# Fitting a Two-Helix Minibinder to an IS110 Transposase

Let's begin with an arginine. It sits in a loop of our target, an IS110 family transposase from Enterobacteriaceae, and pairs with acidic side chains on a 63-residue minibinder. We'll mutate that binder, always working from the best design so far. Every structure and binding outcome you'll meet is a computational estimate, and none has been measured.

Here is the target: MTVYIGIDIARRKFDAAELCDGAYRCKTFENTPAGFTALYNWLKADSIPDIHVCLKATGNYGTALATFLYEKNLKVSVVNPARIKGFAASELTRTKTDKADSRLIARFCKAAQPDPWRPVPAPSENFRL

And here is our starting binder: QNYSIEELIDMLEQIREYLEEFKKAIRKAKRNGEDSSVLESIYRFLKRQKIQYRYELRQALNQ

This is the structural model for those sequences.
Amino acid sequence: MTVYIGIDIARRKFDAAELCDGAYRCKTFENTPAGFTALYNWLKADSIPDIHVCLKATGNYGTALATFLYEKNLKVSVVNPARIKGFAASELTRTKTDKADSRLIARFCKAAQPDPWRPVPAPSENFRL
Amino acid sequence: QNYSIEELIDMLEQIREYLEEFKKAIRKAKRNGEDSSVLESIYRFLKRQKIQYRYELRQALNQ
């Protein structure tokens, strides 16, 4: 069984939606190291072995969180907003209006199965600047 | 991917805030005898990212 997590991230906070077997649970966290740890503990509370987390690639607000989740050995995808917008448009002909972007991102994660993301280190010469 | 000057400035401010928060979190973990290795990994990544974006900002300002 796989749990799909959609994360809608902003400068100061992020909203997480967990989609498991057609049901959601949702929570808001601070965009800080304490908030990252709280998210991780919240995800692990169910003892579900297969977790796939998706973040929308909006600016740089999600980079630290994506790196944290990767370092915790979670499957993480960082997804182009245009793909999420296209997915939302395809749903609107047949589905209820979703009030939370995090739920939409979780559904996208399940439906599209996006490739895992990995952090890319800065080039080594950048250490000298 | 090429960022605008405004985007680079915003990203550098966000990185500054993250570095401050992660430094505090690392110090707290060490005082409490807790493992800080994941936090330190993110801190190092953010420092490298800061260097890269400062370089890009300098390049953008020279156009």

That arginine is the target's Arg11, and its partners are Asp10 and Glu17 on the binder's first helix. This helix also crosses the target's Tyr61, Pro33, Phe36 and Ala64, while the second lies along the target's Thr63, Thr67, Phe68 and Glu71.

## 1. Y53V

We start on the binder's second helix, where Tyr53 just grazes the target's Asn60, and put in valine. The prediction for this design is that Y53V makes it bind no differently.

Val53 has no lasting contact, although the binder's Phe45 picks up target Thr67 and its Gln49 picks up target Thr63. The tyrosine probably contributes little. We keep the starting design.

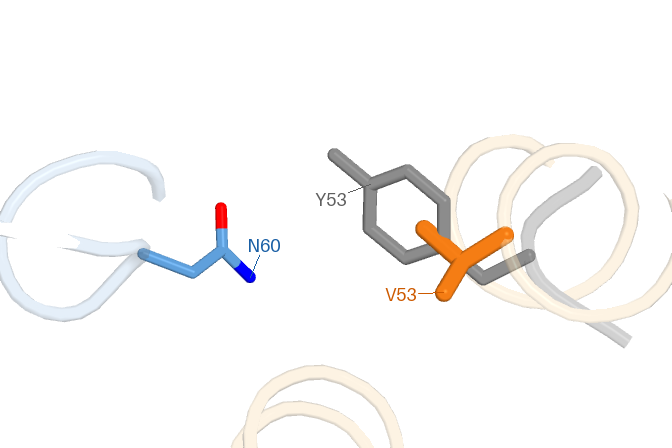
Y53V beside target Asn60, with the old side chain gray, the new one orange and target residues blue. Dashes in these pictures mark polar contacts in a single prediction; the text counts only contacts that most of the models share.

## 2. Y18A

Tyr18, on the binder's first helix, packs against the target's Asn31 and Ala64 and hydrogen-bonds to Asn31 and the backbone of Tyr61. We look at alanine here, and the predicted call is reduced binding.

No reliable pose emerges, so we can only infer that a methyl group leaves too much space empty. Tyr18 stays.

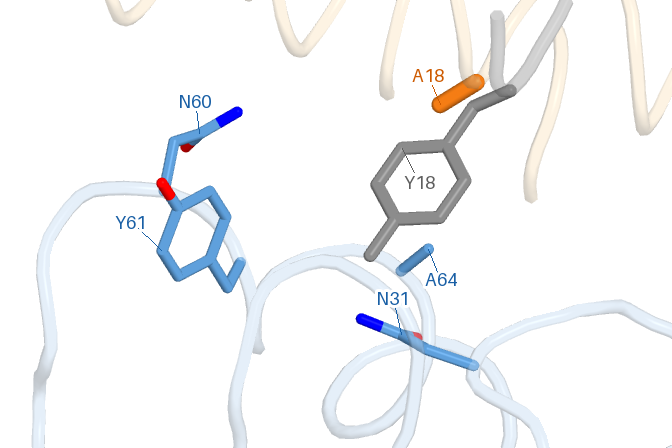
Y18A with target Asn31, Asn60, Tyr61 and Ala64.

## 3. F22L

One turn along, the binder's Phe22 rests on the target's Pro33, Phe36 and Ala64. Should we adopt F22L, the target is expected to be held more weakly.

This design can't be placed with confidence. Leucine is still hydrophobic, so the patch may need the size or flat face of the ring. We leave Phe22 alone.

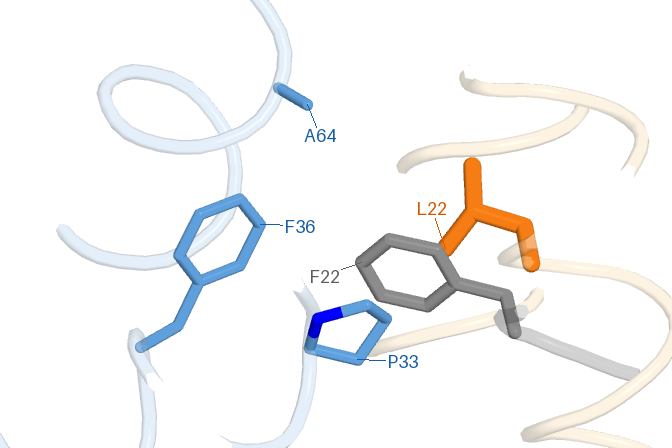
F22L with target Pro33, Phe36 and Ala64.

## 4. R48G

Arg48, on the binder's second helix, brushes the target's loop at Pro121 and Ala122. Changing it to glycine is predicted to leave the binder just as able to bind.

Gly48 only skims target Pro123. Removing a whole side chain matters little, which suggests it bears little load. We stay with the starting design.

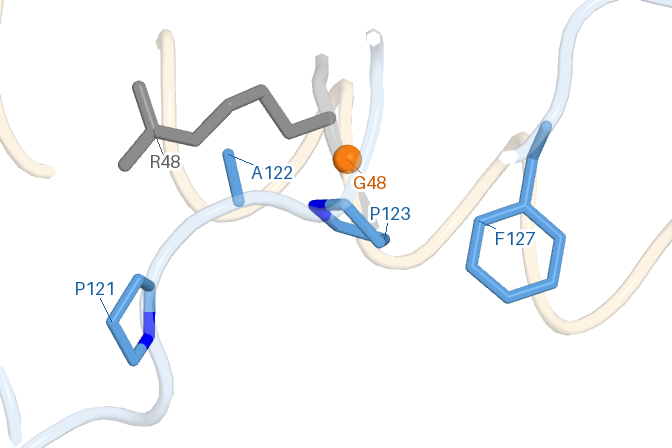
R48G with target Pro121, Ala122, Pro123 and Phe127.

## 5. Q14F

Back on the first helix, the binder's Gln14 leans on the target's Tyr61, and we try phenylalanine. The computed verdict is that Q14F makes it bind better.

Phe14 packs against both Tyr61 and Arg11 of the target. An aromatic ring suits another ring and an arginine's flat, charged end, which may explain the gain. Meanwhile, the binder loses Met11's packing on target Asn60, Tyr18's hydrogen bond to target Tyr61, and Ser41's to target Glu71. This becomes the best design so far.

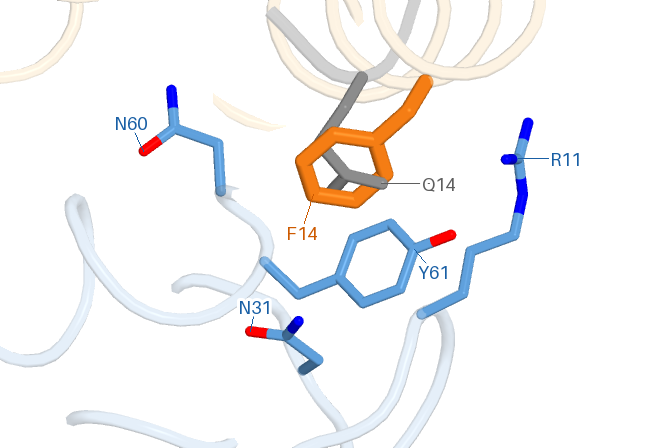
Q14F with target Arg11, Asn31, Asn60 and Tyr61.

## 6. F22T

Now we look at threonine in place of the binder's Phe22, the ring over target Pro33, Phe36 and Ala64. The predicted call: it reduces binding.

Thr22 makes no stable contact. The binder's Tyr18 gains packing on target Phe36 but loses its hydrogen bond to Asn31. A short, polar side chain apparently can't cover this patch, and we pass on it.

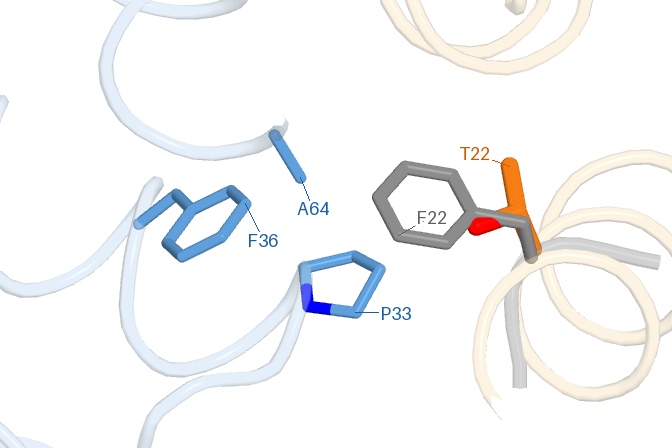
F22T with target Pro33, Phe36 and Ala64.

## 7. A25F

Farther along the first helix, the binder's Ala25 touches the target's Pro33. Should it become phenylalanine, the target is predicted to be held about as tightly.

Phe25 reaches target Ala34 as well as Pro33, so the added contact brings no evident benefit, perhaps because it lies at the rim of the site. We keep alanine.

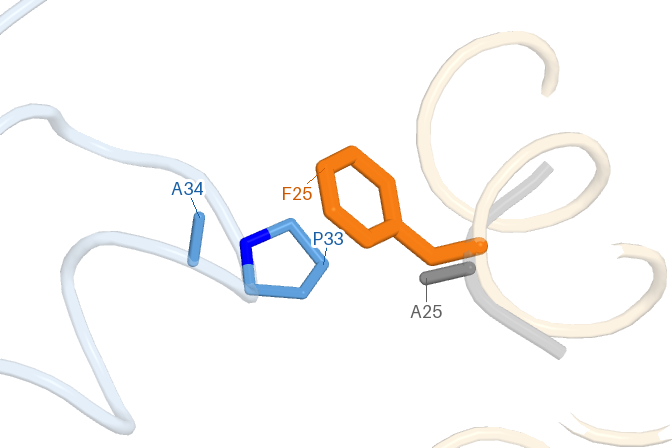
A25F with target Pro33 and Ala34.

## 8. F22R

What about arginine for the binder's Phe22, against target Pro33, Phe36 and Ala64? This mutation is expected to leave the binder far less able to bind.

There's no trustworthy pose to inspect. The likely cost is losing the ring while pressing a charge against a nonpolar surface. We discard it.

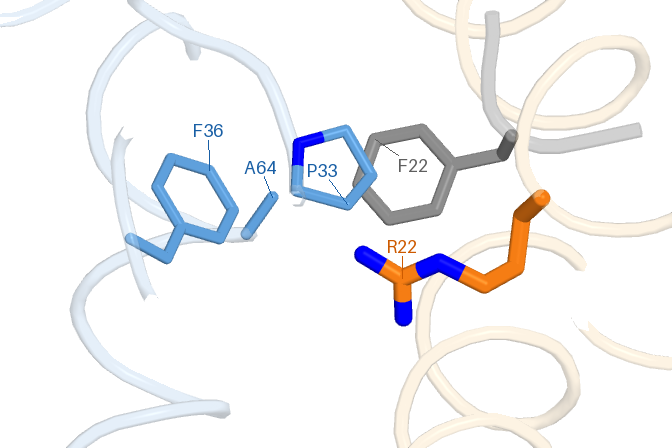
F22R with target Pro33, Phe36 and Ala64.

## 9. E21L

Next door, the binder's Glu21 lightly touches the target's Thr32 and Pro33, and we swap in leucine. As modelled, E21L makes it bind no differently.

Leu21 touches the same residues just as lightly, so its hydrophobic surface probably goes unused. We keep glutamate.

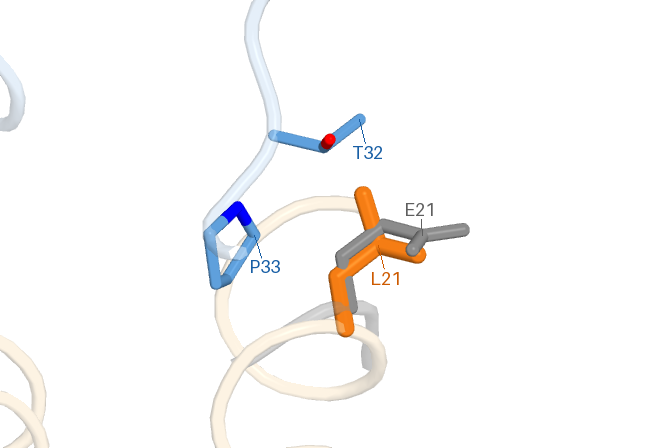
E21L with target Thr32 and Pro33.

## 10. F22K

We look next at lysine for the binder's Phe22, again facing target Pro33, Phe36 and Ala64. The predicted call is sharply reduced binding.

The pose is uncertain, but lysine's charged tip would presumably give up water and find no partner here. Phe22 remains.

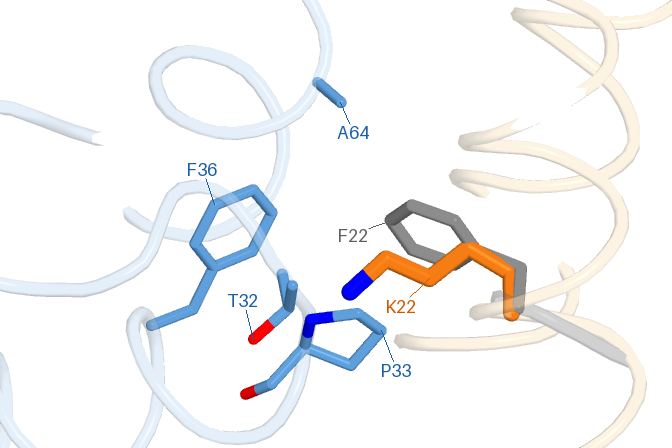
F22K laid onto the earlier design's pose, with target Thr32, Pro33, Phe36 and Ala64.

## 11. R48T

In the best design so far, the binder's Arg48 lies against the target's Ala122 and Pro123. Should we adopt threonine, the predicted grip is about equally tight.

Thr48 only grazes target Ala122. As with glycine, this loop contact appears dispensable. We don't carry the mutation forward.

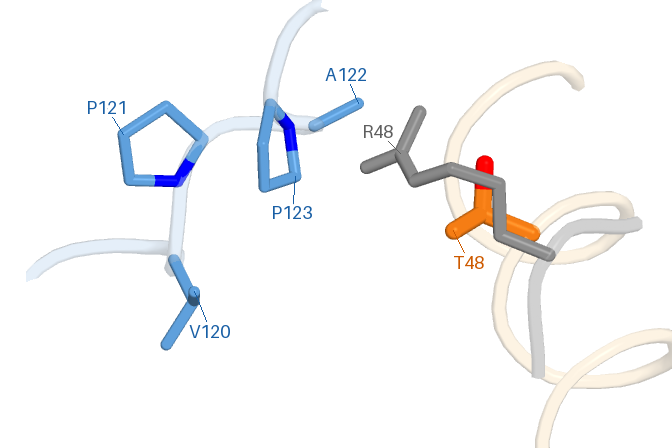
R48T with target Val120, Pro121, Ala122 and Pro123.

## 12. Q49E

Gln49, on the binder's second helix, now scarcely reaches the target's Asn60. Turning it into glutamate is computed to leave the binder about as able to bind.

Glu49 brushes target Thr63 and forms no salt bridge, so its charge may simply stay in water. Gln49 stays.

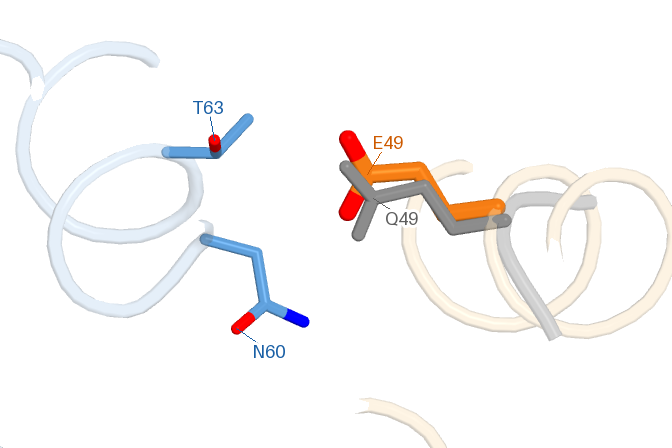
Q49E with target Asn60 and Thr63.

## 13. I42V

Ile42, on the binder's second helix, nestles against the target's Ala64, Thr67 and Phe68. Valine is one carbon smaller. The prediction is that I42V makes this design bind better.

Val42 keeps the same partners, so the local contacts don't explain the gain. On the other helix, Met11 regains target Asn60, Glu21 packs against target Pro33, and Tyr18 hydrogen-bonds to the backbone of target Asn31. Perhaps the smaller side chain lets the binder settle more comfortably. This is now the best design so far.

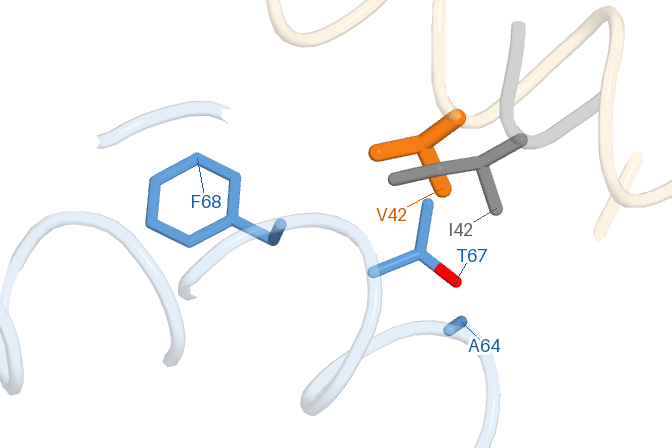
I42V with target Ala64, Thr67 and Phe68.

## 14. Y18M

The binder's Tyr18 now packs against target Asn31, Phe36 and Ala64, and hydrogen-bonds to Asn31's side chain and backbone. We look at methionine, and the predicted call is greatly enhanced binding.

Met18 keeps the packing without those hydrogen bonds. Remember that alanine fared worse than tyrosine. Together, these results suggest the spot needs nonpolar bulk, and that a flexible chain fits it better than a rigid ring. We carry Y18M forward.

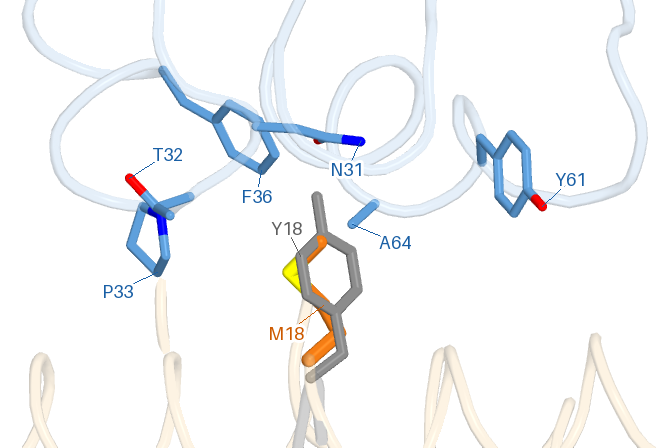
Y18M with target Asn31, Thr32, Pro33, Phe36, Tyr61 and Ala64.

## 15. E21K

Now we reverse the charge of the binder's Glu21, which rests on target Pro33. Should E21K be adopted, the target is expected to be held about as tightly.

Lys21 packs against target Thr32 and Pro33 but comes near the target's positively charged Arg12. The binder's Phe45 and Gln52 also lose touch with target Val120 and Pro123, respectively. Gains and costs may cancel, and we keep Glu21.

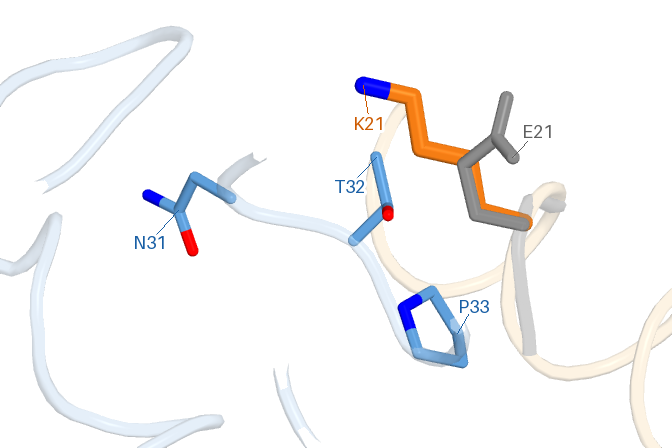
E21K with target Asn31, Thr32 and Pro33.

## 16. I15N

Ile15, on the binder's first helix, makes glancing contact with the target's Asn60. Asparagine here is predicted to leave the binder just as able to bind.

Asn15 is similarly marginal, which probably explains the tolerance. Elsewhere, the binder's Gln49 gains a hydrogen bond to target Thr63, and its Phe22 loses target Ala64. We keep Ile15.

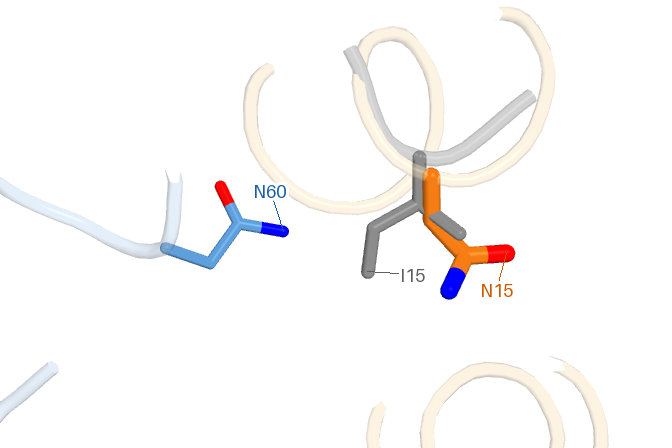
I15N with target Asn60.

## What this target wants

Our overall best is design 14, carrying Q14F, I42V and Y18M. Its interface is confidently modelled, and it is predicted to bind far better than the start.

Here is its sequence: QNYSIEELIDMLEFIREMLEEFKKAIRKAKRNGEDSSVLESVYRFLKRQKIQYRYELRQALNQ

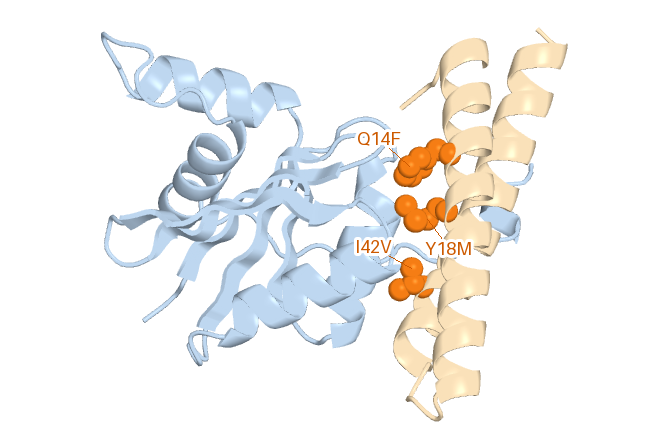
The final complex, with the target pale blue, the binder pale orange and the mutated side chains as orange spheres.

So what should you take home? The predictions favor a well-fitted hydrophobic center. On the binder, that means phenylalanine at 22 over the target's Pro33, Phe36 and Ala64, flexible methionine at 18 beside it, and compact valine at 42 against the target's Ala64, Thr67 and Phe68. They also favor an aromatic ring at 14, against target Tyr61 and our opening Arg11. The binder's Asp10 and Glu17 still pair with that arginine, and its Phe45 packs against target Thr63 and Pro119, though we haven't tested those positions.

The substitutions tried at binder positions 15, 21, 25, 48, 49 and 53 make little predicted difference. What the predictions discourage is cutting position 18 down to alanine or giving up the ring at 22, above all for a positive charge.